# Mutating a minibinder against a Bifidobacterium tail fiber protein

The target is a tail fiber protein from Bifidobacterium tissieri, possibly a single domain of it.

Target sequence: MQNRFTEGSLTIRAGWDGQQAWWKRVGNIVFLFGSIRSTYGVNPAAGDPLFDLPVNAAKAENMTCMTNQSWHQVSILASAGSKTVKLVAGESGDWPTGTEIYLSGQYVAV

Starting binder sequence: MSKEKKEKVKKVLLEMADKFDVEVFSESPKGLRLDLKDIPGSGIFVDENDEIHEGKNNSPEVKEYIEEIRKILEQ

Computed backbone of the complex, before any changes:
């Protein structure tokens, strides 16, 4: 059996640093790994852009991720037609600099 | 960020938005943000403490705008 895949680092947006943030693609499915860490105080309801995907999502994908903020969860959204993954608005809060989102999920590539 | 600095920074961001394709342009209590479409990792976020957070992959042209913003913030 031949397993064909590609992989690479995620491209991180302003206000975040990647903590070994990367992706692996198998066929049309892209998996996300690692984490990102904020360099500013975060409001999880604000919809901030986080990082860019290697290829556009074919359809919207909401992925649930754990954080280092008392192990609260947040959602991140890959929208159809965009490579930029954003925080999905949830309960508002004021999370400190150094908030880390542990990337978990996958999406279908175009 | 003072009201005067915020308005000056926002003016520079609006000039950038006229020139580049924008993914996000937002104003909130946490700061002012502009992220560019089609240039992964490009953009700028100026937080509530007048600190600049630069995108990791900004072109020299975008960096010129960022330096203009830095000068405004240092006034």
């Amino acid at each position: 059996m031949q397993n064909r895949f590609t992989e690479g680092s995620l491209t991180i947006r302003a206000g975040w640093d990647g903590q070994q943030a990367w992706w692996k693609r198998v066929g049309n499915i892209v998996f996300l790994f690692g984490s990102i860490r904020s360099t500013y105080g975060v409001n999880p309801a604000a919809g901030d852009p986080l990082f860019d995907l290697p290829v556009n999502a074919a359809k919207a994908e909401n992925m649930t991720c754990m954080t280092n903020q008392s192990w609260h969860q947040v959602s991140i959204l890959a929208s159809a037609g965009s490579k930029t993954v954003k925080l999905v608005a949830g309960e508002s809060g004021d999370w400190p600099t150094g908030t880390e989102i542990y990337l978990s999920g996958q999406y279908v590539a175009v | 960020m003072s009201k005067e600095k915020k308005e000056k920074v926002k003016k520079v961001l609006l000039e950038m938005a006229d020139k580049f394709d924008v993914e996000v342009f937002s104003e909130s209590p946490k700061g002012l943000r502009l992220d560019l479409k089609d240039i992964p990792g490009s953009g700028i976020f100026v937080d509530e403490n007048d600190e600049i957070h630069e995108g990791k992959n900004n072109s020299p042209e975008v960096k010129e705008y960022i330096e203009e913003i830095r000068k405004i913030l240092e006034q």

All structures and binding effects here are computed predictions, not experimental findings.

## 1. Binder Pro40 and Lys56

In this step, p.Pro40Glu/p.Lys56Val is predicted to make the binder far less sticky toward the target. In the starting design, loop residue Pro40 rests against target Thr11 and Asp52, while Lys56 forms a salt bridge with target Asp17. The variant has no reliable pose, so its contacts are unknown. A glutamate beside target Asp52 could be repelled, but the two mutations cannot be judged separately. The start remains the working design.

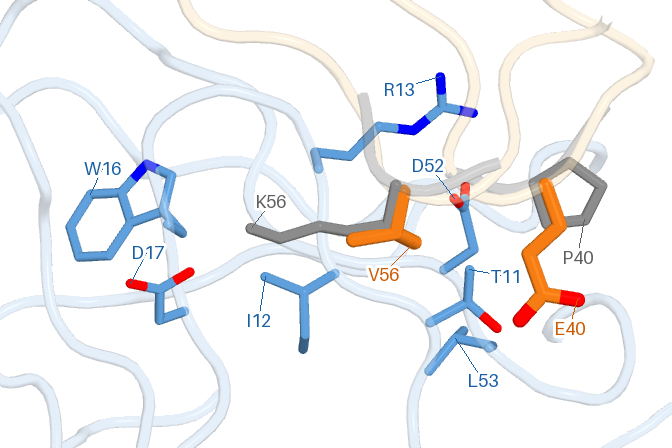
The p.Pro40Glu/p.Lys56Val variant is overlaid on the earlier pose, with old side chains gray, new ones orange, and target residues, including Thr11, Asp17 and Asp52, blue. Dashes in these pictures mark polar contacts in a single prediction; a bond that most other predictions lack is treated as absent in the text.

## 2. Binder Leu36 and Phe45

With p.Leu36Phe/p.Phe45Tyr, the binder is expected to bind less avidly. Both strand positions keep their contacts: residue 36 hydrogen-bonds through its backbone to target Arg13, and residue 45 lies against target Tyr40. Elsewhere, binder Arg33 gains a hydrogen bond to that tyrosine, but Asp35 stops packing against target Arg13 and Lys56 loses its salt bridge. The larger side chains may shift the fit. Neither is kept.

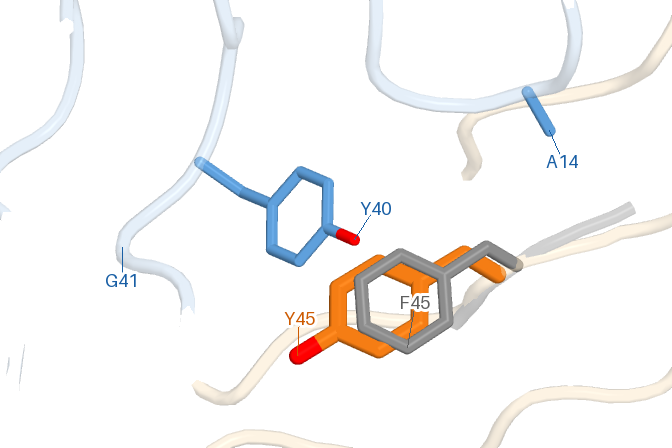
Here p.Phe45Tyr appears with target Ala14, Tyr40 and Gly41.

## 3. Binder Lys30 and Lys56

Following p.Lys30Tyr/p.Lys56Asn, the modelled complex is far less stable. In the working design, loop residue Lys30 lies along target Gly41 and Asn43 and pairs with target Asp94. Tyrosine cannot supply that positive charge, nor can asparagine replace the charge of Lys56. With no dependable pose, we cannot tell which change matters, and both are dropped.

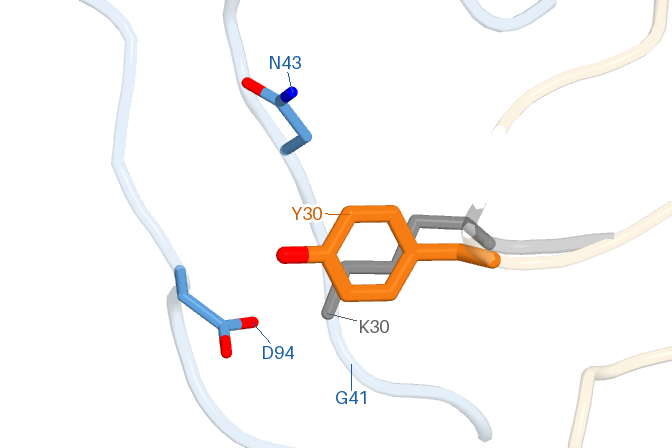
Overlaid on the earlier pose, p.Lys30Tyr is shown with target Gly41, Asn43 and Asp94.

## 4. Binder Glu23 and Asp47

The predicted effect of p.Glu23Asp/p.Asp47Tyr on binding is strongly unfavorable. Glu23, on the first strand, hydrogen-bonds to target Ser82, packs against target Thr84 and Lys86, and forms a salt bridge with that lysine. Asp47 only grazes target Tyr40. Aspartate at 23 may be too short, or tyrosine at 47 too bulky, but the variant's placement is too uncertain to say. The working design stands.

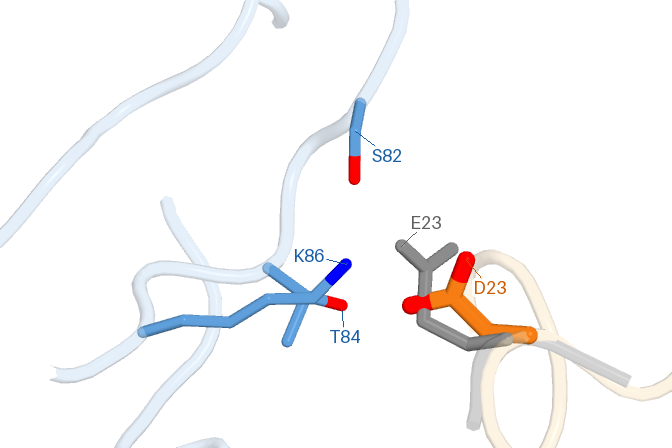
Overlaid on the earlier pose, p.Glu23Asp is shown with target Ser82, Thr84 and Lys86.

## 5. Binder Arg33 and Leu36

The complex bearing p.Arg33Lys/p.Leu36Ile is predicted to be much looser than that of the working design. On the second strand, Arg33 hydrogen-bonds to the backbone of target Ala14 and leans on target Pro49, while the Leu36 backbone binds target Arg13. No trustworthy pose emerges. Lysine keeps the charge but lacks arginine's flat, hydrogen-bonding guanidinium group, and isoleucine branches nearer the backbone. Either could matter, and both are discarded.

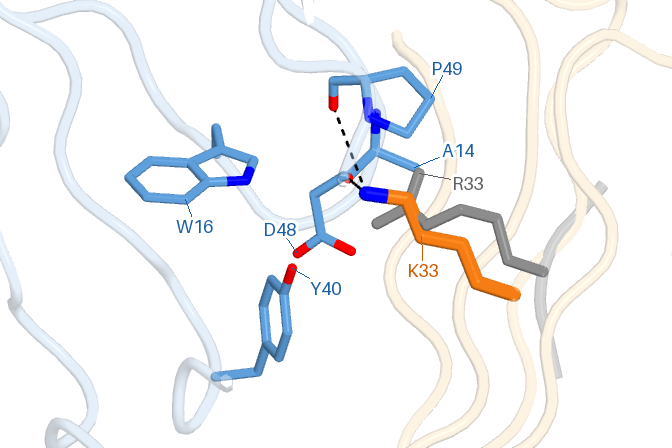
Here p.Arg33Lys appears with target Ala14, Tyr40, Asp48 and Pro49.

## 6. Binder Pro40 and His53

Per the model, p.Pro40Gly/p.His53Phe probably lowers affinity sharply. His53, on the fourth strand, packs against target Gly15 and Thr39 and hydrogen-bonds to the threonine, which a phenylalanine side chain cannot do. Glycine removes the proline ring that meets target Thr11 and Asp52. These explanations are inferences, since the variant has no reliable pose. Neither mutation is retained.

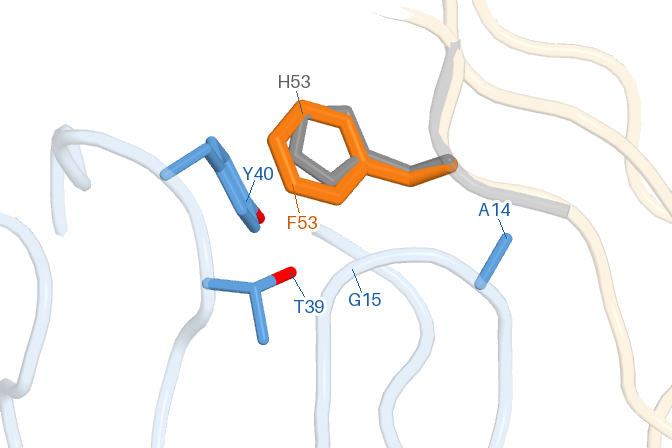
Overlaid on the earlier pose, p.His53Phe is shown with target Gly15, Thr39 and Tyr40.

## 7. Binder Leu36 and Ser42

In this step, p.Leu36Met/p.Ser42Arg renders the binder far less sticky in the prediction. Both original residues hydrogen-bond through their backbones to target Arg13. A new arginine in the loop could crowd or repel that target side chain, although the variant cannot be placed with confidence and methionine may contribute. The working design is unchanged.

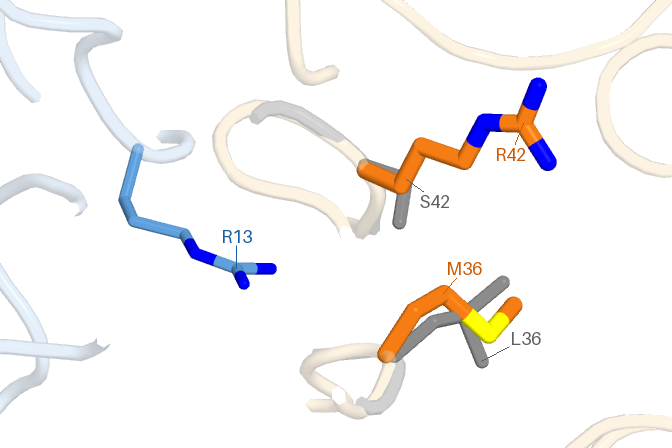
Overlaid on the earlier pose, p.Leu36Met/p.Ser42Arg is shown with target Arg13.

## 8. Binder Lys56 and Glu68

With p.Lys56Glu/p.Glu68Arg, the binder may well bind more avidly, according to the model. Residue 56 gives up its salt bridge with target Asp17, and instead packs against target Thr11 and hydrogen-bonds to the backbone of target Ile12. Residue 68, on the second helix, has no lasting target contact before or after. Glu56 is thus the likelier cause, though it is not tested alone. The lysine's salt bridge appears dispensable, so its loss need not explain steps 1 to 3. Both mutations enter the working design.

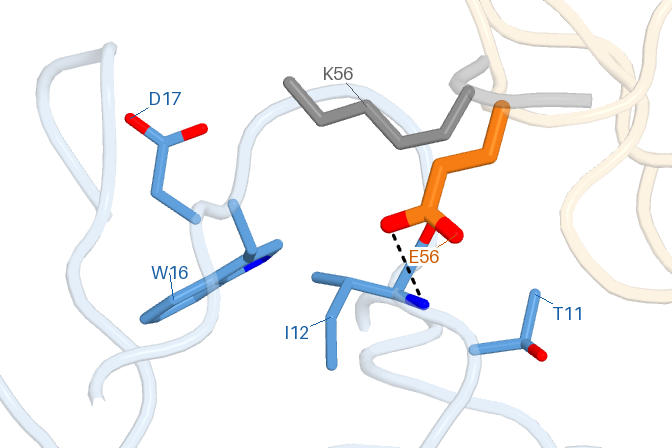
Here p.Lys56Glu appears with target Thr11, Ile12 and Asp17.

## 9. Binder Gly41 and Ile44

Following p.Gly41His/p.Ile44Leu, the computed complex is much less stable. The Gly41 backbone hydrogen-bonds to target Asp52, whereas Ile44, on the third strand, only brushes target Ala14. Glycine allows close approaches and backbone angles that other residues resist, so histidine may distort this loop. No convincing pose is available to check this, and both mutations are dropped.

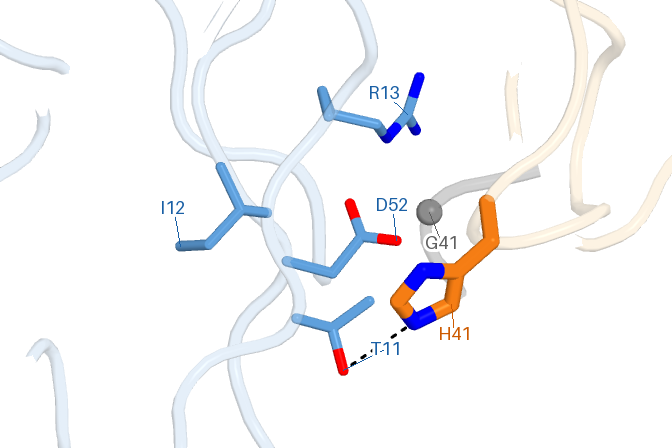
Here p.Gly41His appears with target Thr11, Arg13 and Asp52.

## 10. Binder Val24 and Phe45

For binding to the target, p.Val24Ala/p.Phe45Val is computed to be favorable. Ala24 still packs against target Pro49, and Val45 meets target Ala14 as well as Tyr40. Binder Arg33 gains a hydrogen bond to target Tyr40, plus packing and a salt bridge with target Asp48. In exchange, Lys30 loses its salt bridge and His53 its contact with target Ala14. The smaller side chains may let the binder's sheet settle better, which would fit the decline with Tyr45 in step 2. Both are carried forward.

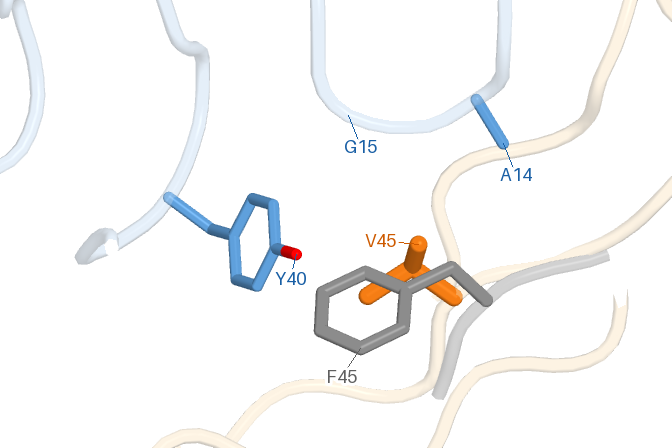
Here p.Phe45Val appears with target Ala14, Gly15 and Tyr40.

## 11. Binder Leu36 and Pro40

The modelled complex bearing p.Leu36Phe/p.Pro40Leu is likely about as tight as that of the working design. Phe36 preserves the backbone bond to target Arg13. Leu40 still touches target Asp52 but trades target Thr11 for Lys83. Binder Lys30 recovers its salt bridge, while Glu56 loses its hydrogen bond to target Ile12. Position 40 may therefore need nonpolar bulk more than proline itself, and Phe36 seems tolerable here. The working design stays as it is.

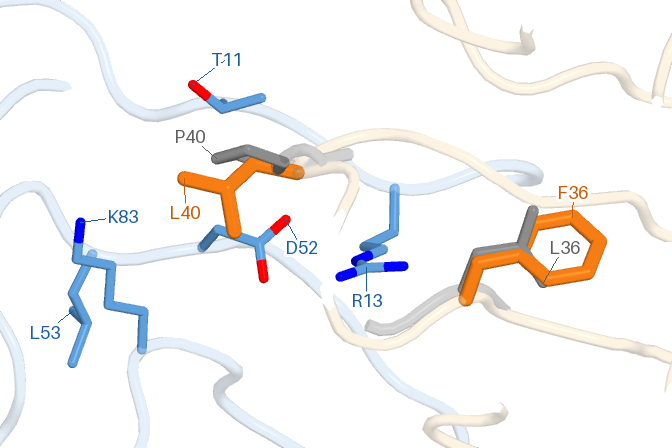
Here p.Leu36Phe/p.Pro40Leu appears with target Thr11, Arg13, Asp52 and Lys83.

## 12. Binder Glu23 and Arg33

Per the model, p.Glu23Gly/p.Arg33Lys probably causes a large drop in affinity. Glycine removes the side chain that packs against target Thr84 and pairs with target Lys86. Lysine may be unable to reproduce the way Arg33 links target Ala14, Tyr40 and Asp48. The pose is unreliable, and with two well-connected residues changed together, neither can be singled out. Both changes are discarded.

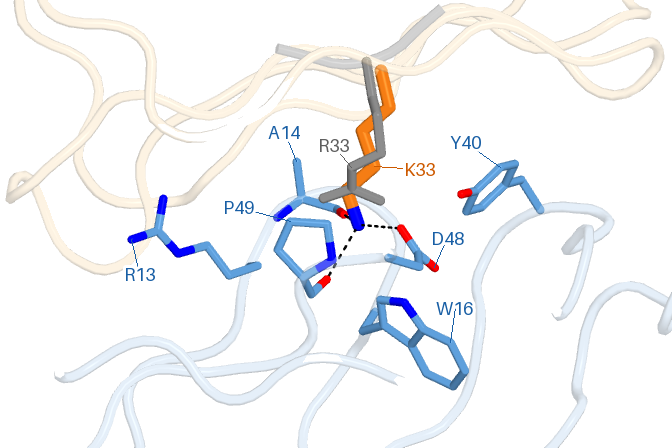
Here p.Arg33Lys appears with target Ala14, Tyr40, Asp48 and Pro49.

## 13. Binder Arg33 and Gly41

In this step, p.Arg33His/p.Gly41Gln leaves the binder far less sticky, as modelled. Histidine is shorter than arginine and mostly neutral, so it is ill suited to the same contacts with target Ala14 and Asp48. Glutamine adds bulk where the Gly41 backbone meets target Asp52. The lack of a credible pose echoes earlier replacements at both positions, though none is isolated. We keep the working design.

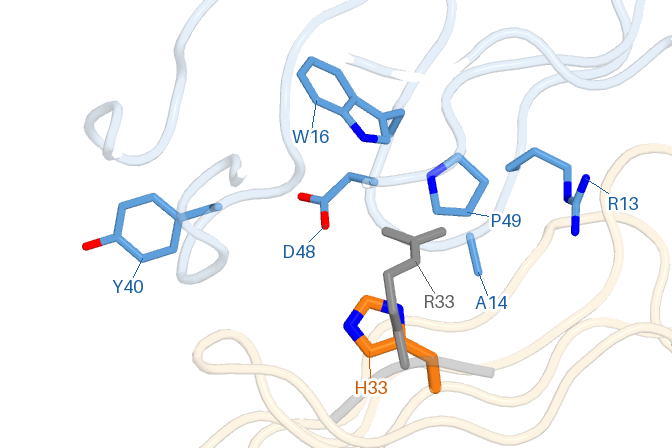
Here p.Arg33His appears with target Ala14, Tyr40, Asp48 and Pro49.

## 14. Binder Glu54 and Asn57

With p.Glu54Asp/p.Asn57Ala, the binder is predicted to bind less avidly. Residue 54 only skims target Ala14 in either form, and residue 57 loses a faint contact with target Thr11. Their neighbors change more: His53 stops packing against target Gly15, and Glu56 loses its bond to target Ile12. These marginal residues may help position the ones that do bind. Neither mutation is kept.

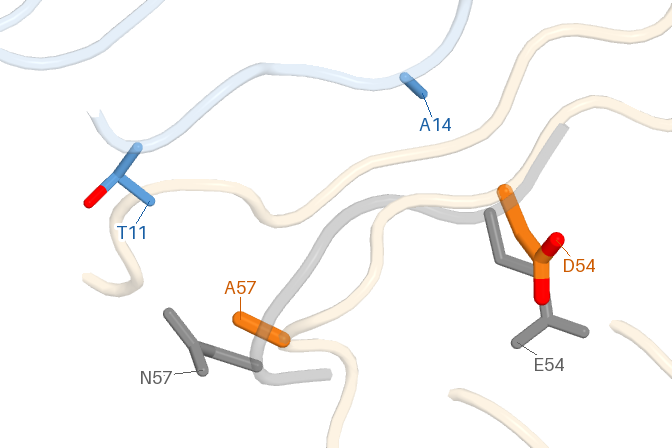
Here p.Glu54Asp/p.Asn57Ala appears with target Thr11 and Ala14.

## 15. Binder Val12 and Ser26

Following p.Val12Ile/p.Ser26Arg, the predicted complex is more stable. Ser26, on the first strand, scarcely reaches target Asp48. Arg26 forms a salt bridge with it, packs against target Ala45, and hydrogen-bonds to target Asn43, including its backbone. Binder Arg33 gives up its contacts with target Asp48 and its hydrogen bond to target Tyr40. Residue 12, on the first helix, makes no steady target contact either way, so the arginine's reach and charge plausibly explain the gain. Both mutations join the working design.

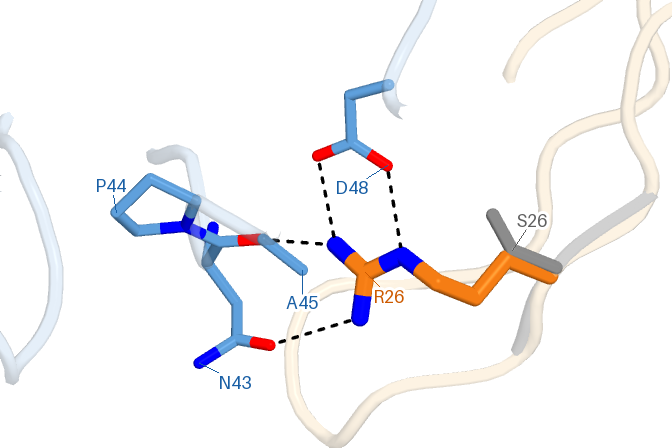
Here p.Ser26Arg appears with target Asn43, Pro44, Ala45 and Asp48.

## 16. Binder Ala24 and Arg26

The expected effect of p.Ala24Pro/p.Arg26Tyr on binding is unfavorable. Tyr26 packs against target Ala46 in place of the arginine's contacts. Pro24 leaves target Pro49 and only grazes target Lys86; proline also tends to disrupt strands. Binder Arg33 regains its bonds to target Tyr40 and Asp48, and the Ile39 backbone bonds to target Arg13. These gains apparently do not suffice, as Glu23, Lys30 and Glu56 also lose contacts. Both mutations are dropped.

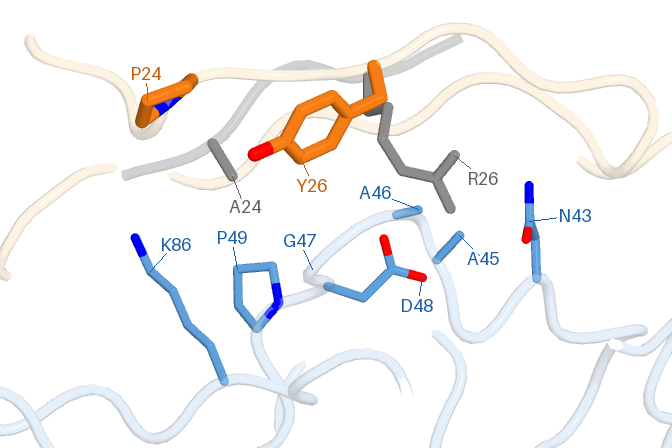
Here p.Ala24Pro/p.Arg26Tyr appears with target Asn43, Ala46, Asp48, Pro49 and Lys86.

## 17. Binder Leu14 and Ser59

The complex bearing p.Leu14Glu/p.Ser59Thr is predicted to be about as tight as that of the working design. Position 14 lies on the first helix and position 59 in a loop. Neither holds a steady target contact before or after, which fits the outcome. The working design is retained.

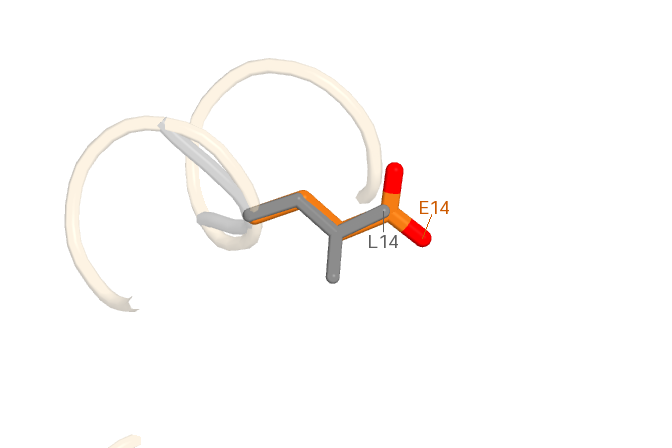
Here p.Leu14Glu appears with no target residue close enough to draw.

## What this target wants

The best design comes from step 15 and is predicted to bind far better than the start. It carries p.Val12Ile/p.Val24Ala/p.Ser26Arg/p.Phe45Val/p.Lys56Glu/p.Glu68Arg.

Final binder sequence: MSKEKKEKVKKILLEMADKFDVEAFRESPKGLRLDLKDIPGSGIVVDENDEIHEGENNSPEVKEYIERIRKILEQ

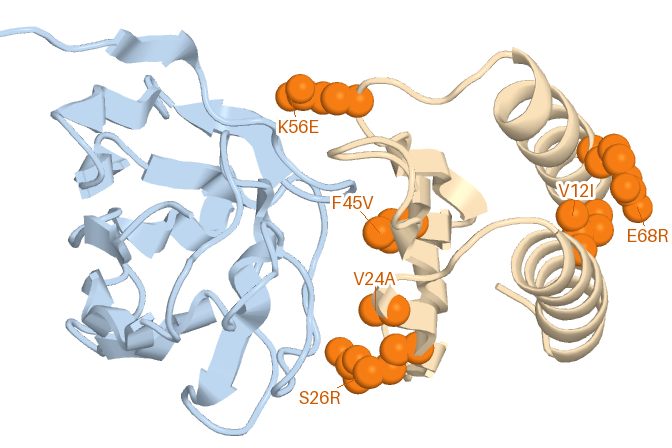
The whole final complex shows the target in pale blue, the binder in pale orange, and side chains that differ from the start as orange spheres.

The predictions favor a binder that meets the target with its sheet and adjoining loops, using long, charged side chains. Glu23 pairs with target Lys86, Arg26 with target Asp48, Lys30 with target Asp94, and Asp35 with target Arg13. Arg33 and Glu56 hydrogen-bond to the target's backbone, and His53 to target Thr39. The backbones of binder Leu36 and Ser42 hold target Arg13, while that of Gly41 holds target Asp52.

For packing, the predictions favor small nonpolar residues: Ala24 against target Pro49, and Val45 against target Ala14 and Tyr40. Position 40 appears to accept proline or leucine.

They argue against shortening Glu23, replacing Lys30, Arg33 or His53, adding bulk at 41 or 42, and placing glutamate or glycine at 40, proline at 24, or tyrosine at 26 or 45. Even trimming the marginal Glu54 and Asn57 carries a predicted cost. Because every mutation is tested with a partner, each single-position preference remains an inference.